Fitting a minibinder to the helical face of IraP

The site on the anti-adapter protein IraP from Enterobacterales posed a problem of mixed chemistry. Its helices displayed a patch of leucine, isoleucine and phenylalanine, bordered by glutamates, lysines and other polar residues. A binder had to cover the greasy surface while accommodating neighbours that prefer to stay in water.

The target sequence: MLKPSVEASTEEKQLYGIKKAVIGLIEFVTTSLEQLGVDKLNEIVDPSLDELEVIIIELDKEASNYDDLNLRQALLLSRILISDIRQKNPEICAEGSRMLRRAQIL

The starting minibinder, 85 residues long: MSALEKVMKFVFRTIAGFEPQEVSDDDNRVLPKYTDDGDLAGLLALKNSDTGKYAAFVFIDGDMEKHRNLTDDDVDELIELVRAQ

None of these binders was made or assayed, so all structures and effects on binding are computed predictions. In each round, a script applied one or more substitutions to the running best.

In the starting model, the binder's first helix laid L4, V7, F10, V11, T14 and I15 against the target. Its sheet contributed L44 and F57, which joined V11 and I15 around target F28. The fifth strand ran along a charged border, where binder D63, K66 and R68 formed salt bridges with target K20, E27 and E34, respectively.

Round 1 tried V11→F/R13→Y/N48→Y, which was predicted to be very harmful. In the first helix, V11 had rested on target F28 and R13 had paired with target E51, while N48 in the third strand had touched target Q35. The variant could not be placed reliably. Three new aromatic rings may have crowded the interface, but no single substitution could be blamed.

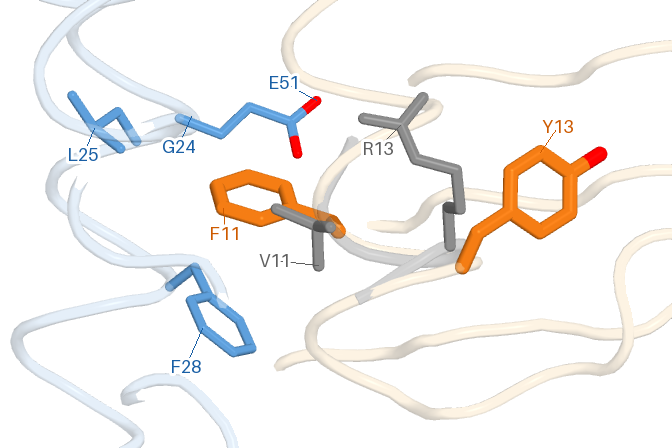
V11→F/R13→Y near target G24, L25, F28 and E51, with old side chains in gray, new ones in orange and target residues in blue. The close-ups each come from a single predicted structure, whose polar contacts are dashed; the description keeps to bonds found in a majority of the models.

With K66→E, round 2 gave what was expected to be a much weaker binder. The lysine on the fifth strand had lain against target E27 and T31, pairing its charge with E27. No dependable binding arrangement emerged for the glutamate, plausibly because it set one negative charge beside another. The starting design remained the running best.

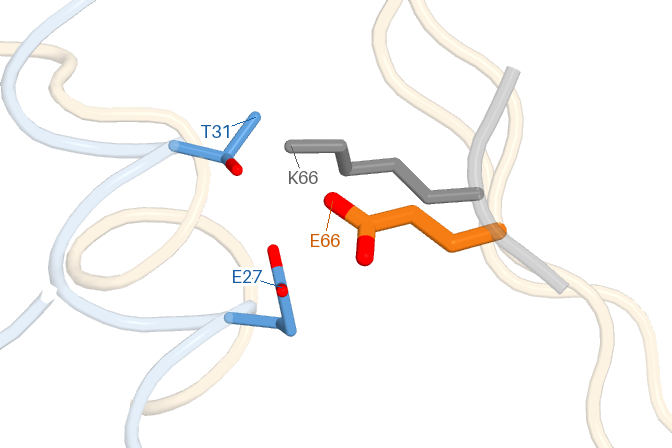
K66→E, with the variant overlaid on the earlier design's pose beside target E27 and T31.

Round 3 made K66→L, and this was predicted to be very helpful. Leucine gave up the salt bridge but still touched target E27 and T31, and binder R68 gained a hydrogen bond to T31. Partly burying a lysine strips away its water, a cost the salt bridge may not have repaid. This variant became the running best.

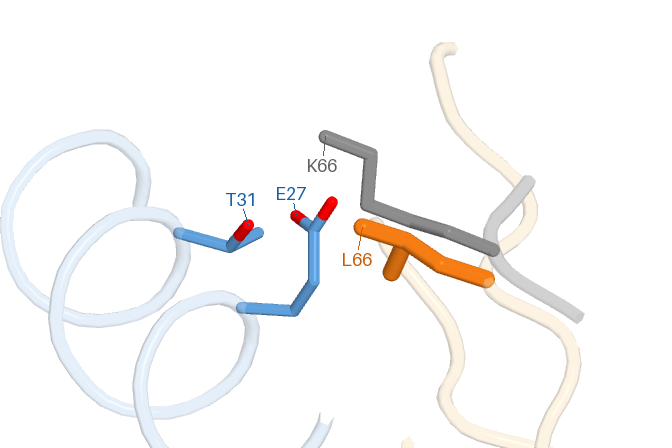
K66→L beside target E27 and T31.

I15→F, in round 4, was expected to yield a stronger binder. In the running best, this first-helix isoleucine reached only target I44, whereas phenylalanine also reached F28 and L36. The larger ring probably filled the hydrophobic space between them more completely. F15 was carried forward with L66.

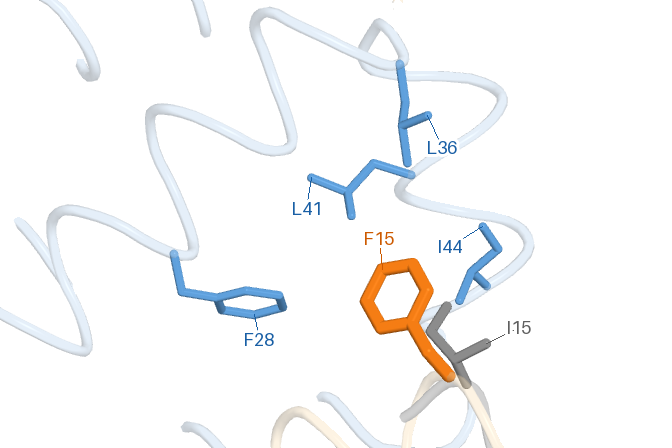
I15→F among target F28, L36, L41 and I44.

Round 5 combined R13→K/Y54→E/R68→F, a set predicted to be very harmful. Binder K13 preserved the salt bridge to target E51. On the fourth strand, Y54 had only grazed target Q35, and glutamate there made no lasting contact. Binder F68 leaned on target T31 but lacked arginine's hydrogen bond to it and salt bridge to E34. Those losses may have mattered, or removing the tyrosine may have unsettled the binder's sheet; the round could not separate these effects.

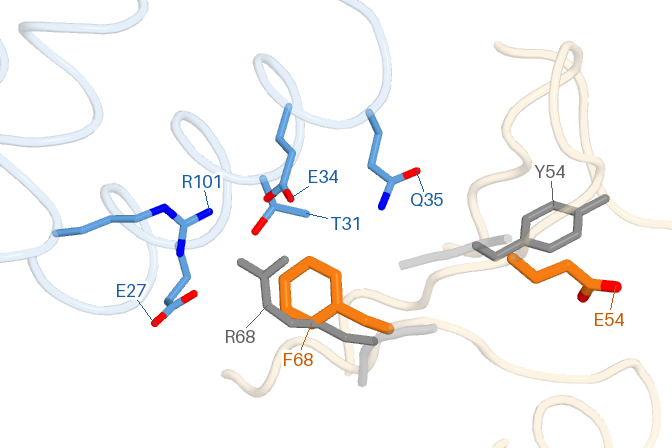
Y54→E/R68→F with target E27, T31, E34, Q35 and R101.

After F10→A/L44→A/F57→E in round 6, a far weaker binder was expected. Binder F10 had covered target S48, E51, L52 and I55. From the sheet, L44 had met target F28, and F57 had spanned target E27, F28 and T31. The variant had no trustworthy placement, probably because it shed so much nonpolar surface and brought an acid close to target E27.

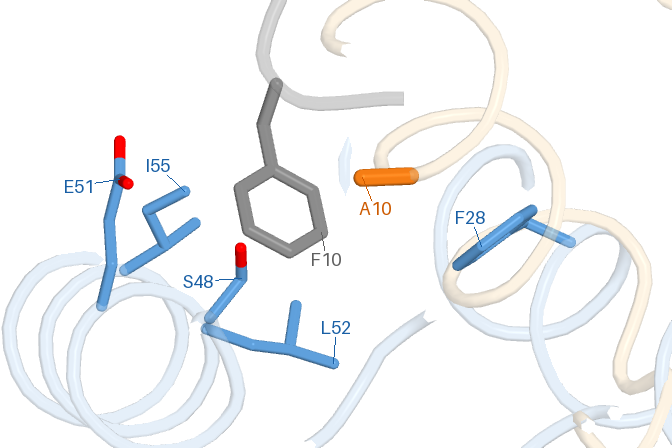
F10→A, with the variant overlaid on the earlier design's pose near target F28, S48, E51, L52 and I55.

Round 7's N48→T was predicted to be harmless, though no improvement. Threonine on the third strand sat against target Q35 as asparagine had, suggesting that either small polar residue could serve. The running best kept N48.

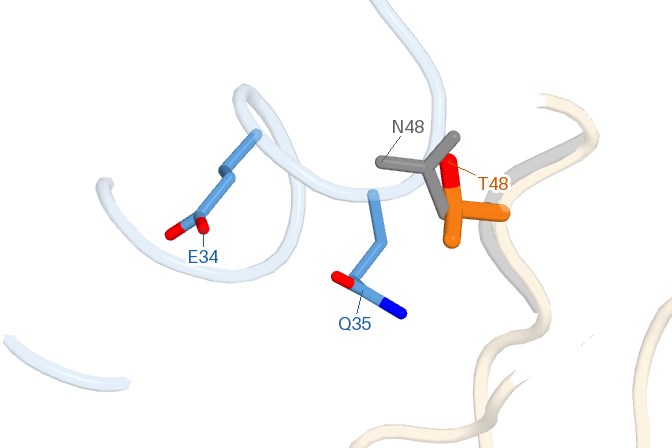
N48→T near target E34 and Q35.

In round 8, F15→Y was predicted to be harmful. Tyrosine held on to target F28 and I44 but lost L36. Its added hydroxyl was probably awkward in these nonpolar surroundings, where it would give up water for little in return. Phenylalanine stayed.

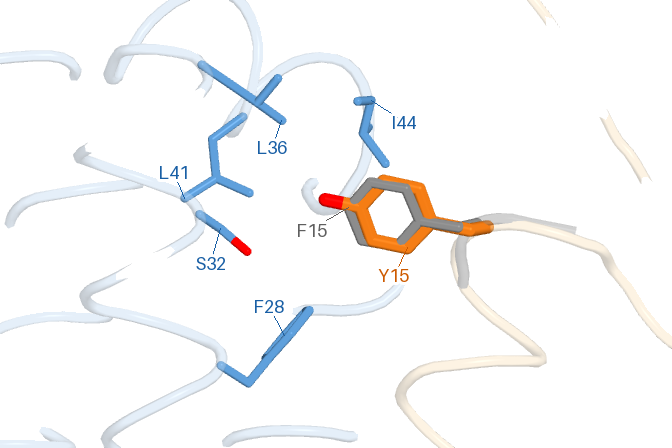
F15→Y among target F28, S32, L36, L41 and I44.

Round 9 introduced N28→Y/A55→R/R68→D, and the binder was expected to be neither stronger nor weaker. On the second strand, N28 had only brushed target L36 and I44, while tyrosine settled against I44. On the fourth, R55 traded alanine's contact with target Q35 for packing and a hydrogen bond at T31. Binder D68 lost arginine's links to target T31 and E34.

Elsewhere, binder D25 gained a salt bridge to target K40, and binder D27 and L46 reached target L36 and T31, respectively. However, the backbone hydrogen bonds from binder L46 and K53 to target Q35 disappeared, as did the contact between binder M64 and target E27. Gains and losses may have cancelled, and the set was not kept.

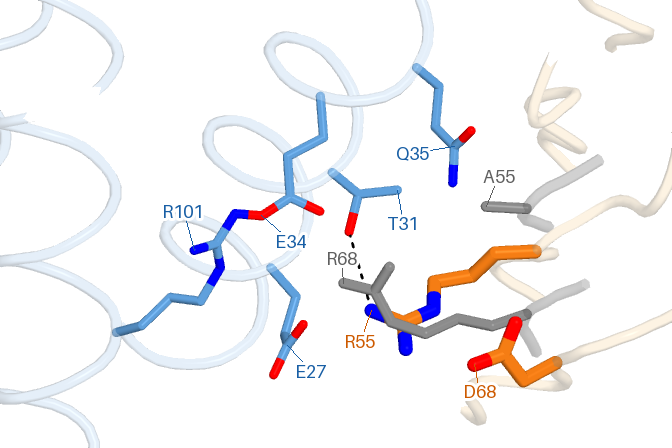
A55→R/R68→D with target E27, T31, E34, Q35 and R101.

R68→D alone, in round 10, was predicted to be harmless. The hydrogen bond to target T31 and salt bridge to E34 vanished, and binder L66 slipped off T31. Arginine had also been close to the positive charge of target R101, so relief from that repulsion may have offset the losses. The running best was unchanged.

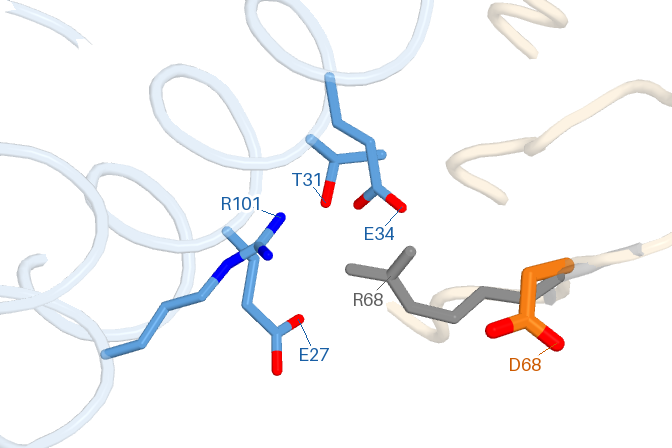
R68→D near target E27, T31, E34 and R101.

Round 11 tried L66→S, which was expected to leave binding about the same. Serine replaced leucine's packing on target E27 and T31 with a hydrogen bond to E27, and binder M64 picked up target G24. Since a small polar residue did as well as leucine, the gain in round 3 probably owed more to removing lysine than to adding grease. L66 was retained.

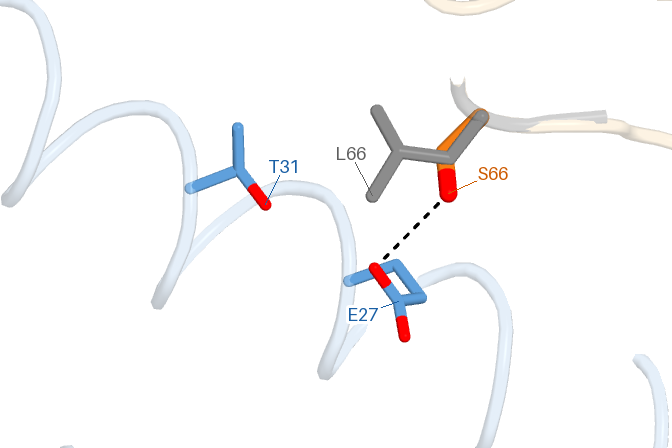
L66→S beside target E27 and T31.

A weaker binder was expected from round 12's F15→V/N28→Q/K53→L. Valine scarcely reached target I44 and lost the ring's contacts with F28 and L36. Binder Q28 touched target I44, and binder V7 gained target A21. On the fourth strand, L53 kept the hydrogen bond to target Q35, which came from its backbone. The shrunken side chain at binder position 15 was the likeliest cause, in line with round 4, although it was not tested alone.

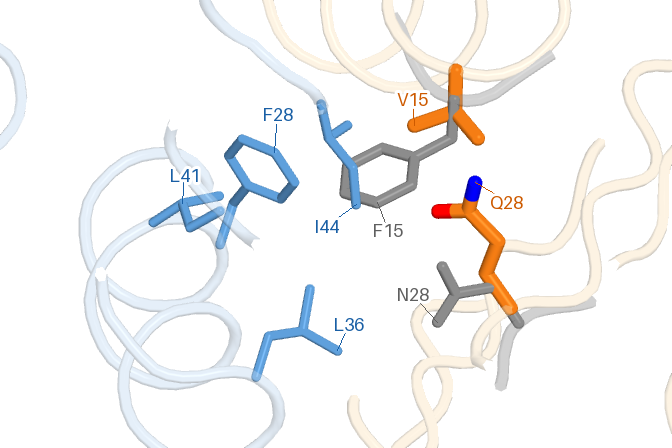
F15→V/N28→Q among target F28, L36, L41 and I44.

Round 13 brought A3→N/N28→Y/L43→V, together predicted to be helpful. Near the start of the first helix, alanine had only skimmed the target, whereas asparagine lay against target L59 and hydrogen-bonded to E62. Binder Y28 again met target I44, and binder D25 again paired with target K40. Position 43 on the third strand made no consistent contact in either form, and binder L66 lost its hold on target E27 and T31.

The new contacts plausibly widened the interface, but the credit could not be divided, and Y28 had also appeared in the neutral set of round 9. All three substitutions entered the running best.

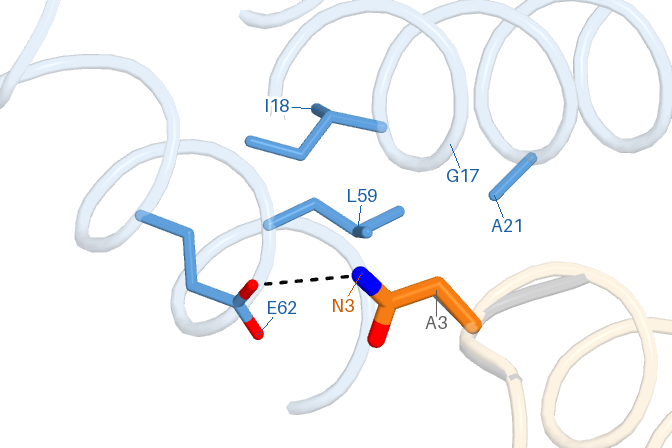
A3→N with target G17, I18, A21, L59 and E62.

F10→L was predicted to be harmless in round 14. Leucine in the first helix still covered target E51, L52 and I55. It let go of target S48, which binder T14 took up with packing and a hydrogen bond, while binder F15 lost target L36. A sizeable aliphatic side chain apparently sufficed here, but without a gain it was not adopted.

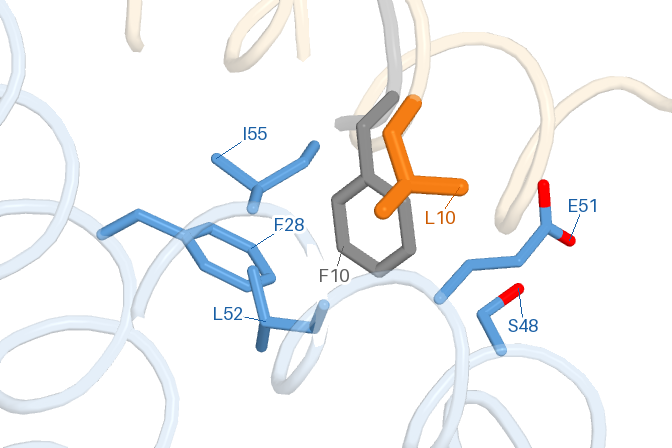
F10→L near target F28, S48, E51, L52 and I55.

Round 15 made the same exchange on the fourth strand, F57→L, with little change in predicted binding. Leucine stayed against target E27 and F28 but fell short of T31. Binder L46 gained a contact with that threonine, perhaps compensating, while binder R68 lost its hydrogen bond to it. F57 remained.

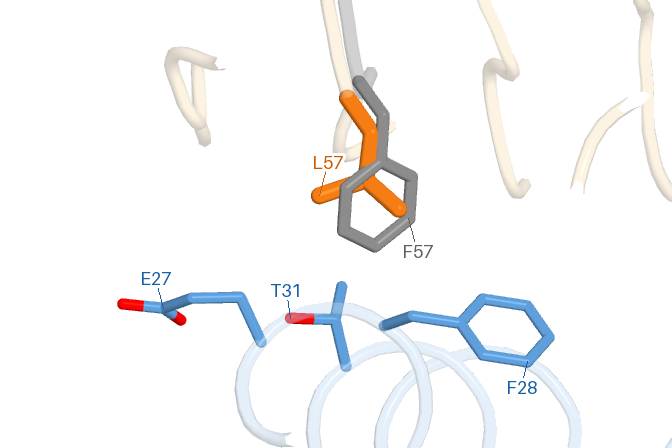
F57→L beside target E27, F28 and T31.

The R68→H variant of round 16 was expected to bind about as well as the running best. Histidine made no persistent contact, dropping the bonds to target T31 and E34 along with the close approach to R101. Binder L66 regained target E27 and T31. As in round 10, arginine's interactions seemed to be worth little on balance, though it stayed in place.

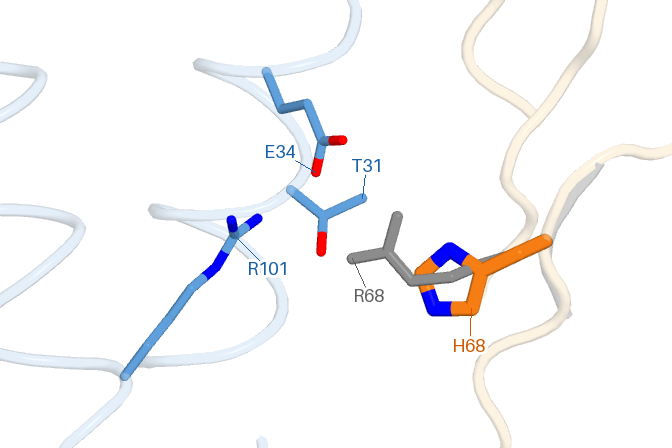
R68→H with target T31, E34 and R101.

Round 17 applied N48→T to the newer running best, and it was again predicted to be harmless. Threonine maintained the contact with target Q35, although the backbone of binder K53 lost its hydrogen bond to that residue. The substitution was not carried forward.

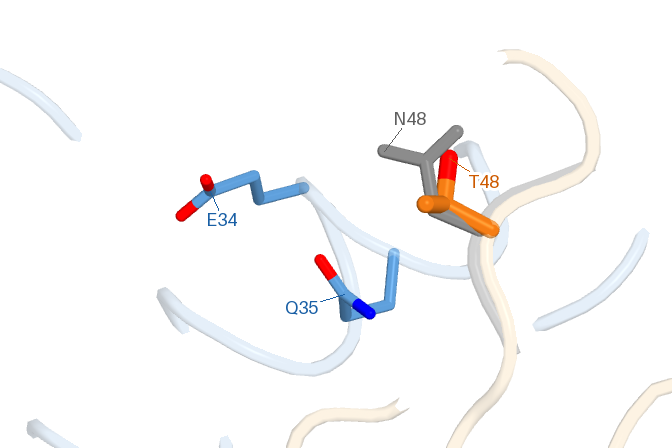
N48→T beside target E34 and Q35.

In round 18, M64→K was predicted to be very harmful. Methionine on the fifth strand had rested on target E27, but lysine found no stable partner, despite the opposite charge on offer. The binder shifted, its N48 and K53 lost target Q35, and its R68 lost the hydrogen bond to target T31. Methionine may have suited the nonpolar stem of the glutamate, where a charge would be costly to bury.

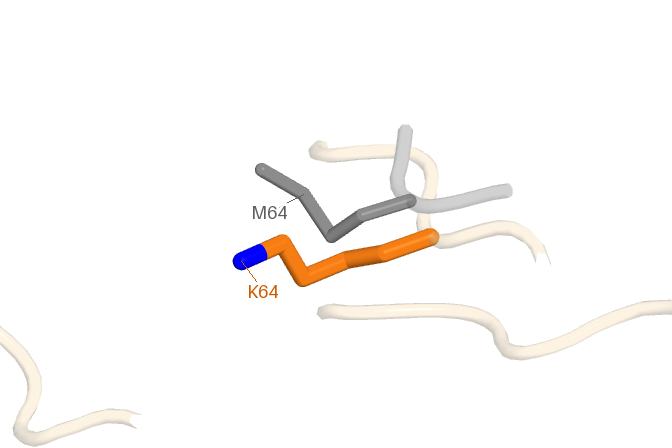
M64→K, with the old binder overlaid on the new pose and no target residues drawn.

The best design overall came from round 13. It carried A3→N/I15→F/N28→Y/L43→V/K66→L, had a confidently modelled interface, and was expected to be a much stronger binder than the start.

Its sequence: MSNLEKVMKFVFRTFAGFEPQEVSDDDYRVLPKYTDDGDLAGVLALKNSDTGKYAAFVFIDGDMELHRNLTDDDVDELIELVRAQ

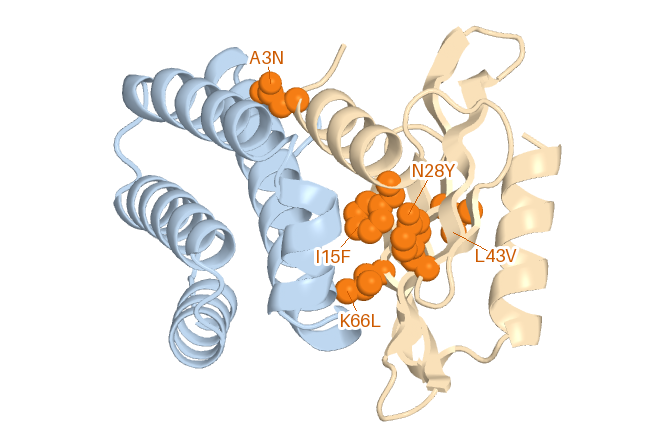
The whole final complex, with the target in pale blue, the binder in pale orange and side chains that differ from the start as orange spheres.

For this target, the predictions favored a hydrophobic core, with binder V11, F15, L44 and F57 around target F28, and binder F10 over target L52 and I55. Binder position 15 did best with phenylalanine, ahead of isoleucine and tyrosine. Positions 10 and 57 each accepted leucine, but stripping nonpolar bulk from 10, 44 and 57 together was strongly disfavored, as was adding aromatics at 11, 13 and 48 together. At the edges, the favored design set binder N3 against target L59 and E62 and binder Y28 against target I44, a benefit seen only jointly with V43.

Along the polar border, binder position 48 took asparagine or threonine, and position 68 took arginine, aspartate or histidine about equally. Near target E27, the predictions favored uncharged binder side chains: methionine at 64, and leucine or serine at 66. They argued against glutamate at 66 and against lysine at either position, however inviting the salt bridge looked.